Side-chain changes in a minibinder against an adenylyltransferase

A phenylalanine on a target loop, in the company of other aromatic rings, marks this binding site on the probable nicotinate-nucleotide adenylyltransferase of Acholeplasma laidlawii. Facing it is a helical minibinder of 64 residues. All structures here are computed, and every binding outcome is deduced from them rather than measured.

Target sequence: MVLVYGGSFNPPTIAHEAIIHKLHEEFKPKKILIVPTGNYFSWKTDLIDFEHRFKMVELMTQHLDYVEISRLENTKAFLGSYHTLNELSKRYDDLYFVVGADHIKTLDQWKDYKKLIENYKFILLTRNNYTFDDDLLSKLGLKYEKMMFQSDISSSEIRKNLNQNLDKLNLNVKTYILENKLYEEVKV

Starting binder sequence: MSLLERYKEISDKALDDDSMGQADAAWVEHRQLLRDAKAEYPPAERRAVVADYRESFGDDTEIQ

The predicted pose of the binder on its target:
Amino acid sequence: MVLVYGGSFNPPTIAHEAIIHKLHEEFKPKKILIVPTGNYFSWKTDLIDFEHRFKMVELMTQHLDYVEISRLENTKAFLGSYHTLNELSKRYDDLYFVVGADHIKTLDQWKDYKKLIENYKFILLTRNNYTFDDDLLSKLGLKYEKMMFQSDISSSEIRKNLNQNLDKLNLNVKTYILENKLYEEVKV
Amino acid sequence: MSLLERYKEISDKALDDDSMGQADAAWVEHRQLLRDAKAEYPPAERRAVVADYRESFGDDTEIQ
């Protein structure tokens, strides 16, 4: 069992850290592959450079021997999650795709969604008391496990109010952010 | 709201999600916005946003 856990990690938070811990505890995977997203949105100025996000995830997880961090999505364009999993399947067996449960509503519109559902298993994660639509899940034909996780921590809130949210960051990540002057609040 | 402001809003919301699927869901929403935009916005306003969409997500025959 190898879990694929993607996200922007902009910045990574203690909620991400807790999710990684819970995935390991509940599923006992051989590996958890962290896949930070690329800088796909050229006009998006608050998605900091991939290398900073990669380093912060590395600093947060370096003590965990079951975590590996992938550069696979460090690309100019988003090719779809099926493409990502298909590339990872060349090196890893028994892949489970960790997906936010609130994204399932549009799963049948995703790029290559039929191949994605046919070839890979899922872990459905909820962060905000999302109620699962069991009829939709059955109609999609997903092979899945559920994991419930509740947190009020938001990377966007940290970006908007860094100094008020420093306690929501891993200590090494916080140090890195401050030393590199990342997410500095804009003064009027 | 301008088309560009609506387009940027989709990506801002997507980047707050910390699980894999956020980019897929954003692609779906961006795509739907630009499909609807043909009826709501003049070509001059759409041109730059469509160009950015193609750079970020590749060619799409339904988005002109």

Each step makes changes to the current lead, meaning the best binder so far, which at first is the starting design.

Is S19Q/D24L likely to make the binder stickier toward the target? No, likely less sticky, so the start remains the lead. In the binder's second helix, D24 hydrogen-bonds to the side chain and backbone of target S81. Leucine reaches target F97 but cannot form those bonds. That loss may outweigh the new hydrogen bond from binder loop residue Q19 to target D102, though neither change is tested alone.

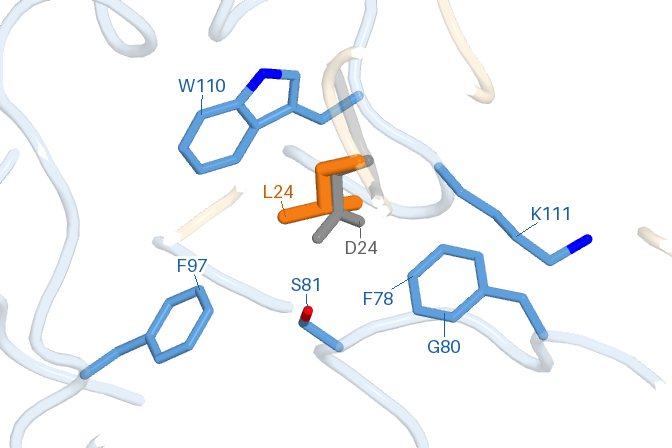
D24L beside target F78, S81, F97 and W110, with the old side chain gray, the new one orange and target residues blue. Dashes in these pictures mark polar contacts in a single prediction; the description keeps to bonds found in a majority of the models.

How is binding predicted to shift, if at all, with L15I? It is not expected to shift, and the lead stays. From the binder's first helix, isoleucine rests against target F41, K44 and L47 just as leucine does, a natural result for two hydrophobic side chains of equal size.

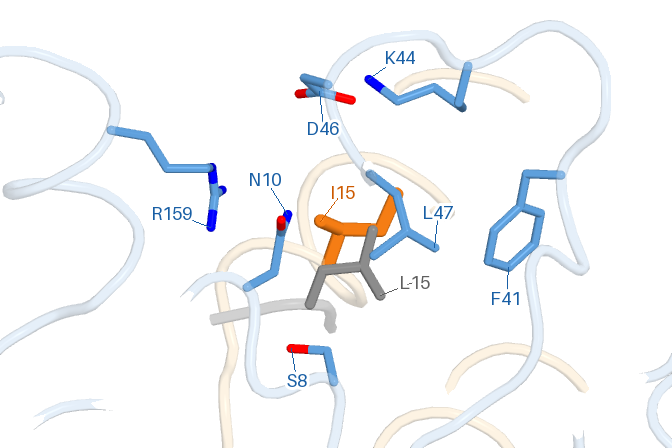
L15I near target F41, K44 and L47.

Is L15S predicted to improve on the current lead? No, it is roughly equal and is not kept. The small, polar serine gives up leucine's packing and only grazes target K44, D46 and R159, suggesting that this packing contributes little.

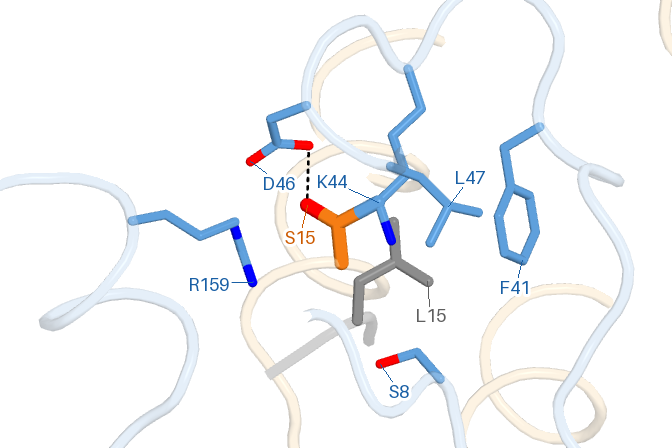
L15S with target F41, K44, D46, L47 and R159.

What is the expected binding outcome of L15V/A23F? It is likely improved, and this variant becomes the current lead. In the binder's second helix, A23 touches only target F78, whereas phenylalanine also reaches T37, Y40 and F41. Binder V15 stays against target F41 and L47, trading K44 for T45 and D46. Filling an aromatic pocket with a ring plausibly explains the gain, but the changes are not separated.

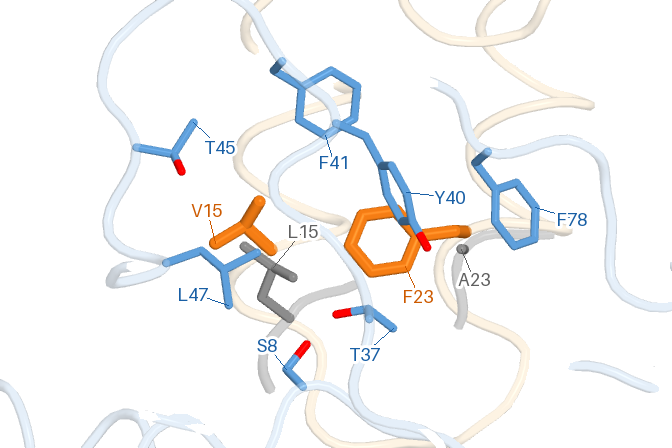
L15V/A23F among target T37, Y40, F41, L47 and F78.

Would you expect K8E/D18E/E55R to destabilise the complex? No, predicted stability stays about the same, and so does the lead. Binder position 8 still touches target W43 despite its reversed charge, and position 55 remains peripheral. In the binder loop, the longer E18 exchanges a hydrogen bond to target H16 for bonds to S154 and S155, perhaps an even trade.

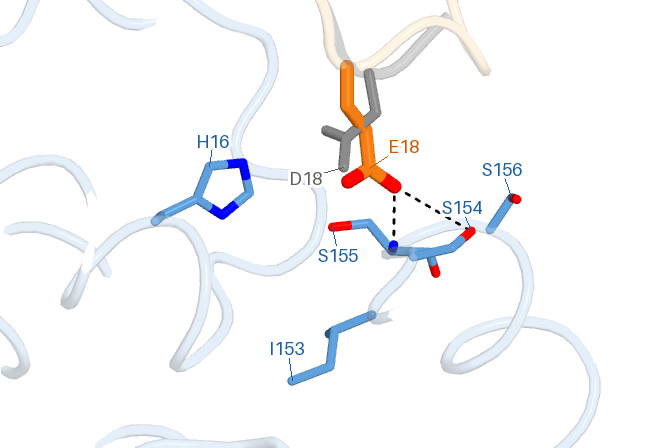
D18E near target H16, S154 and S155.

Is it true that S11F/D24M would impair recognition of the target? True, recognition is predicted to suffer, and both changes are dropped. Binder F11 meets the same target residues as serine, F41 and W43, while binder H30 and F57 lose touch with target F41. Methionine at binder position 24 forfeits the hydrogen bonds to target S81, as leucine does, which points to a possible shared cause.

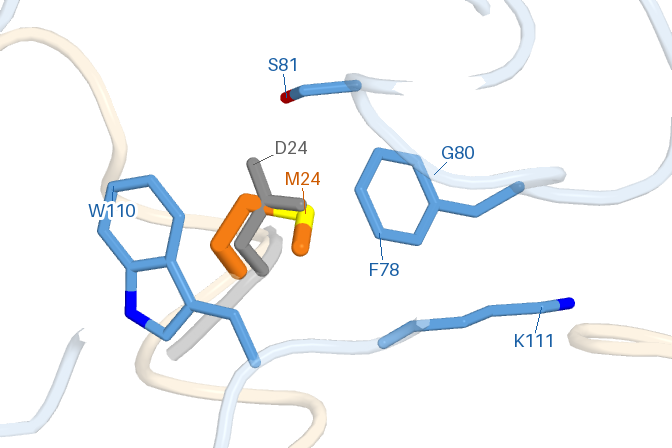
D24M beside target F78, S81, W110 and K111.

Is D16N/G21Q/F23W likely to make the binder stickier? No, binding is likely unchanged, and the lead stands. Binder W23 occupies the same pocket as phenylalanine. Binder Q21 adds packing against target F97, V99, H103 and W110 and a hydrogen bond to the V98 backbone. Meanwhile, binder N16 turns a salt bridge with target R159 into a hydrogen bond, and binder M20 leaves target Y5 and V98 for T37 and F78. Gains and losses may cancel.

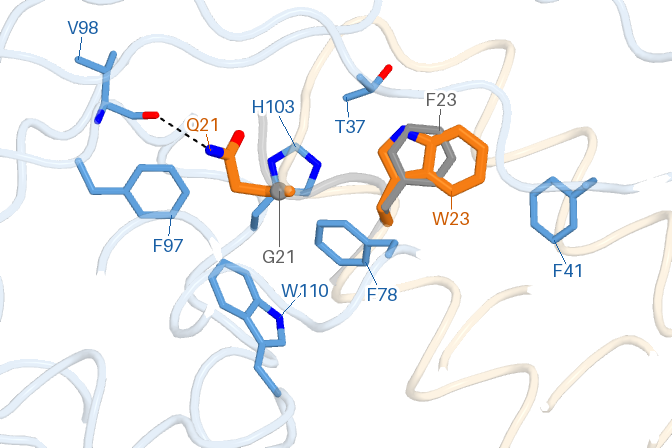
F23W/G21Q among target F41, F78, F97, H103 and W110.

Which way, if any, does predicted binding move with F23M/D24E/D52I? It holds level, so nothing is carried forward. Binder M23 still covers target Y40, F41 and F78, and I52, in the binder's third helix, stays against target W43 while losing a hydrogen bond to S42. Binder E24 retains a carboxylate and the bonds to target S81, which may be why this replacement is tolerated.

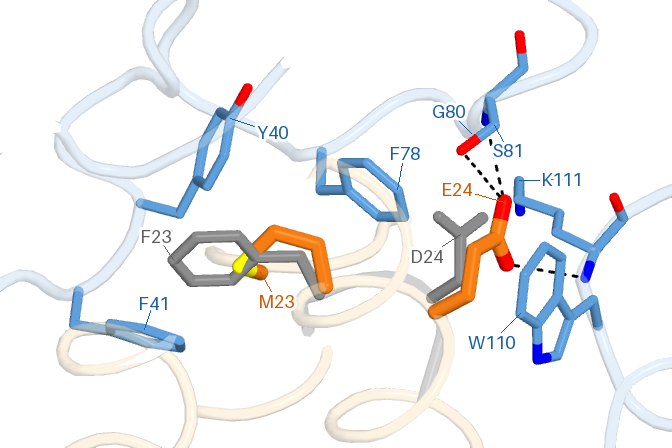
D24E/F23M with target Y40, F41, F78, S81 and K111.

Is Y7E/V15H/D24V predicted to be an improvement? No, it is a large step backward and is set aside. Binder V24 cannot hydrogen-bond to target S81. In the binder's first helix, E7 puts a charge in place of a ring beside target W43, and neighbouring binder K8 loses its contact there. Binder H15 sits against target F41, K44 and L47. The missing bonds fit the earlier setbacks, but any of these changes could deepen the fall.

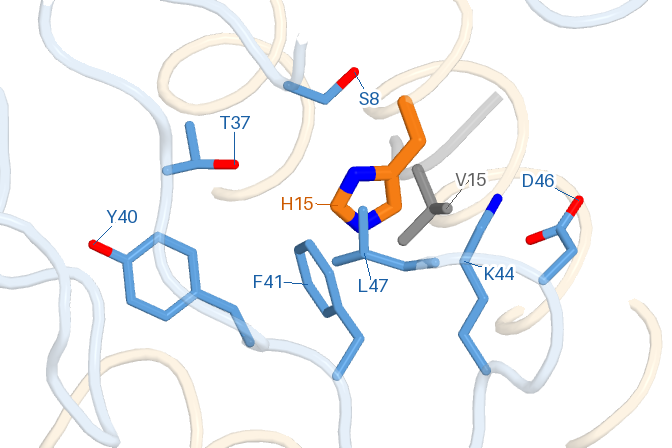
V15H near target S8, F41, K44 and L47.

What outcome is expected for D17G/E55D? Binding is likely comparable, leaving the lead in place. Glycine removes the hydrogen bond from binder loop position 17 to target H103, although binder Q22 now leans on that histidine, perhaps compensating. Binder position 55 makes only glancing contact with either acid.

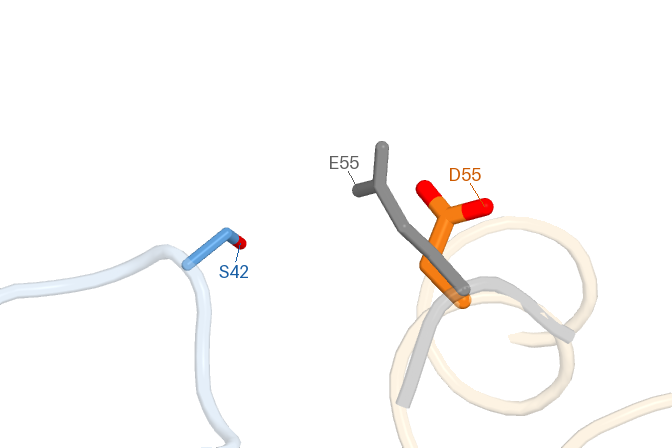
E55D near target S42.

Would you expect F57Y to destabilise the complex? No, the complex is likely stabilised, and this variant becomes the current lead. In the loop after the binder's third helix, F57 touches target F41 and F78 and forms a backbone hydrogen bond to K111. Tyrosine keeps only the contact with target F78, so the contacts do not explain the gain.

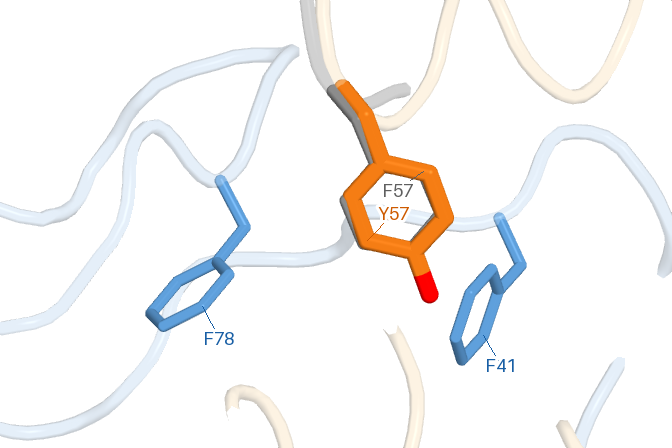
F57Y beside target F41 and F78.

Is it true that Q22H/S56Y would impair recognition? True, modelled recognition is poorer, and the lead is retained. Binder H22 preserves a hydrogen bond to target S8. At the end of the binder's third helix, Y56 spreads across target Y40, F41, S42 and K76 but loses serine's hydrogen bond to the Y40 backbone. A small hydroxyl side chain may suit this spot better, although Q22H could share the blame.

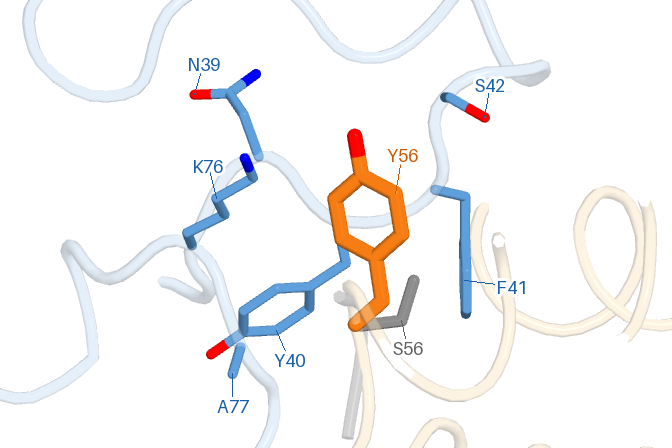
S56Y among target Y40, F41, S42 and K76.

Is M20G/D52I/G58P likely to make the binder stickier? Yes, likely stickier, and all three changes enter the current lead. Binder G20 sheds methionine's contacts with target strand residues Y5, V98, V99 and L125 but keeps its backbone bond to G100. Binder I52 offers target W43 a hydrophobic neighbour, binder P58 settles against target A77, and binder D12 gains a salt bridge to target K44. Glycine may relieve crowding and proline may stiffen its loop, but no single change can be credited.

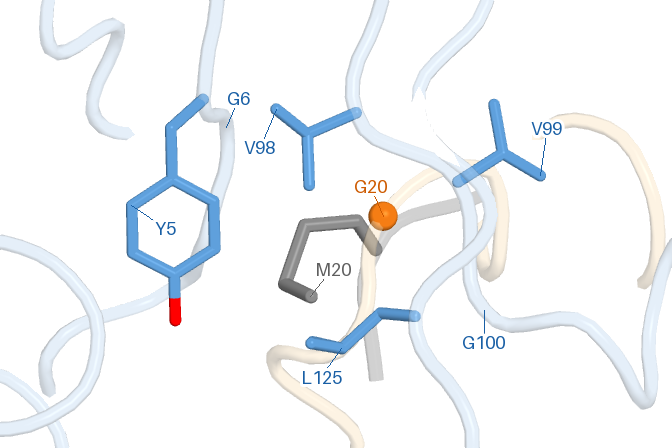
M20G with target Y5, V98, V99, G100 and L125.

How does modelled binding shift with Y57V? It doesn't shift appreciably, and tyrosine stays. Valine loses the contact with target F78 and finds no lasting partner, implying that a ring at binder position 57 is dispensable in this lead.

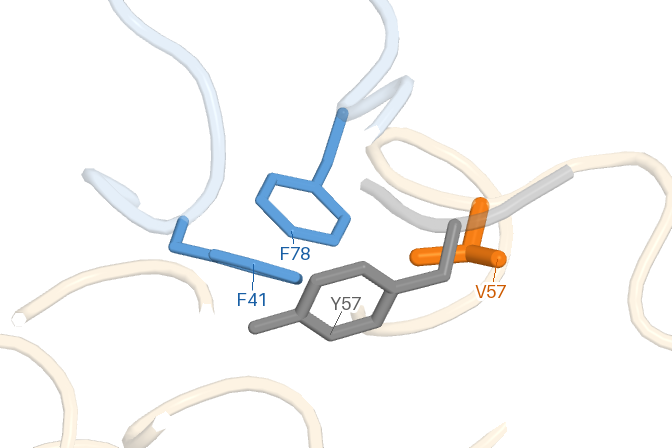
Y57V near target F41 and F78.

Is Y57A predicted to improve on the current lead? No, it is roughly equal and is not adopted. Alanine also leaves target F78 untouched, while the binder's first helix rearranges its contacts with target F41, W43 and K44. The earlier benefit of tyrosine may therefore owe more to removing phenylalanine than to anything tyrosine supplies.

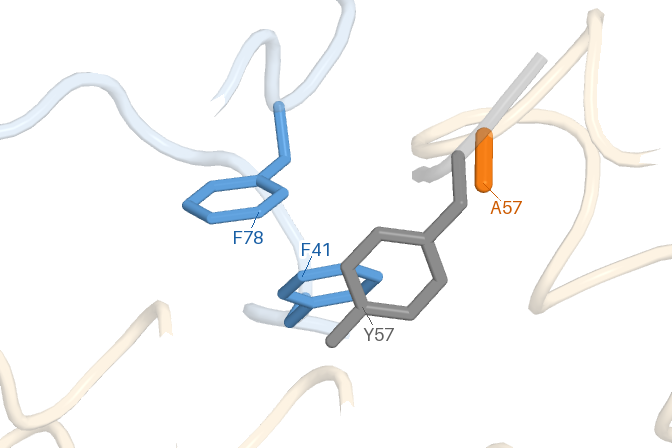
Y57A near target F41 and F78.

What is the expected binding outcome of H30R? It is likely impaired, so histidine remains in the binder's second helix. Both side chains touch target F41, but with arginine the first helix's contacts change: binder S11 leaves target F41, and binder D12 loses its salt bridge to target K44. That bridge also disappears harmlessly with Y57A, so the cause is uncertain. A compact ring may simply fit better than a long, charged chain.

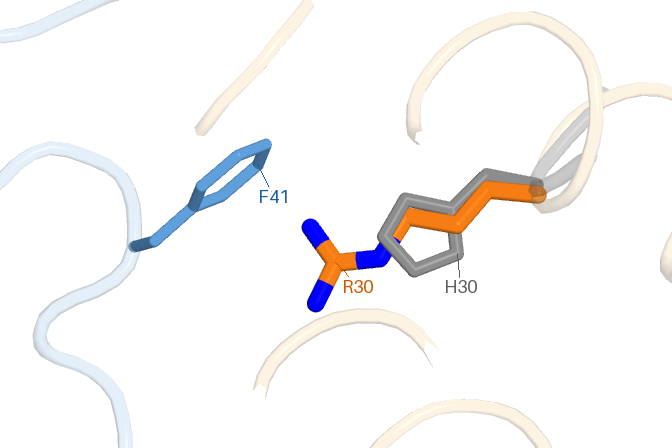
H30R beside target F41.

Would you expect D18L/Y57F/E62S to destabilise the complex? Yes, it is predicted to be greatly destabilised, and the lead is unchanged. Binder D18 hydrogen-bonds to target H16 and the backbones of S8 and F9, whereas leucine's side chain merely rests against target A15 and H16. Losing that polar network is a plausible main cause. However, Y57F also reverses an earlier gain, while binder position 62 has no lasting target contact either way.

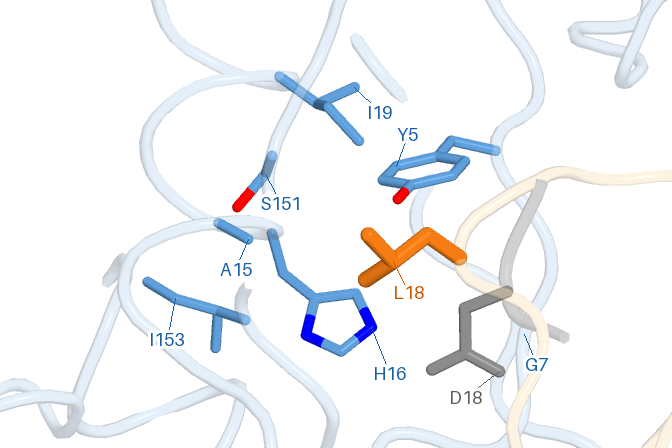
D18L among target Y5, G7, A15 and H16.

The best design overall carries L15V/M20G/A23F/D52I/F57Y/G58P. It is predicted to bind far better than the start, and its interface is modelled with confidence.

Final binder sequence: MSLLERYKEISDKAVDDDSGGQFDAAWVEHRQLLRDAKAEYPPAERRAVVAIYRESYPDDTEIQ

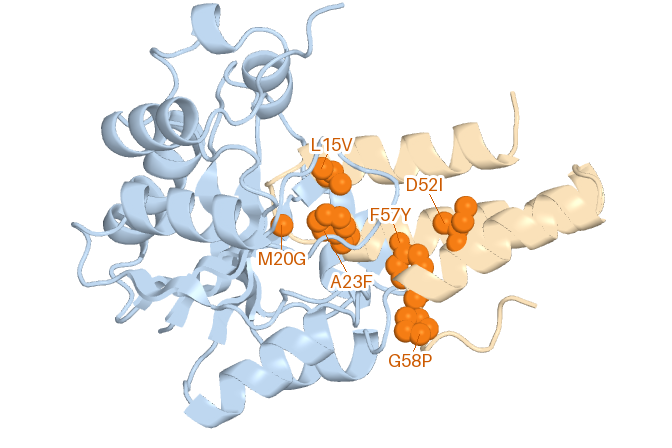
The whole final complex, with the target pale blue, the binder pale orange and side chains that differ from the start as orange spheres.

Against this target, the predictions favor hydrophobic packing flanked by well-placed polar groups. Binder position 23 suits a large hydrophobic side chain against target Y40, F41 and F78: phenylalanine, with tryptophan or methionine apparently tolerated. Binder position 24 suits an acid that hydrogen-bonds to target S81, and position 18 an acid near target H16. The favored binder also has serine at 56 bonding to the target Y40 backbone, and the combination of glycine at 20, isoleucine at 52 and proline at 58. These preferences are inferred from grouped changes.

Single changes favor histidine over arginine at binder position 30 and tyrosine over phenylalanine at 57, where valine and alanine also serve, while position 15 accepts isoleucine or serine as readily as leucine. Above all, the predictions argue against trading the hydrogen bonds of binder positions 18, 24 and 56 for hydrophobic bulk, even when the new side chain touches more of the target.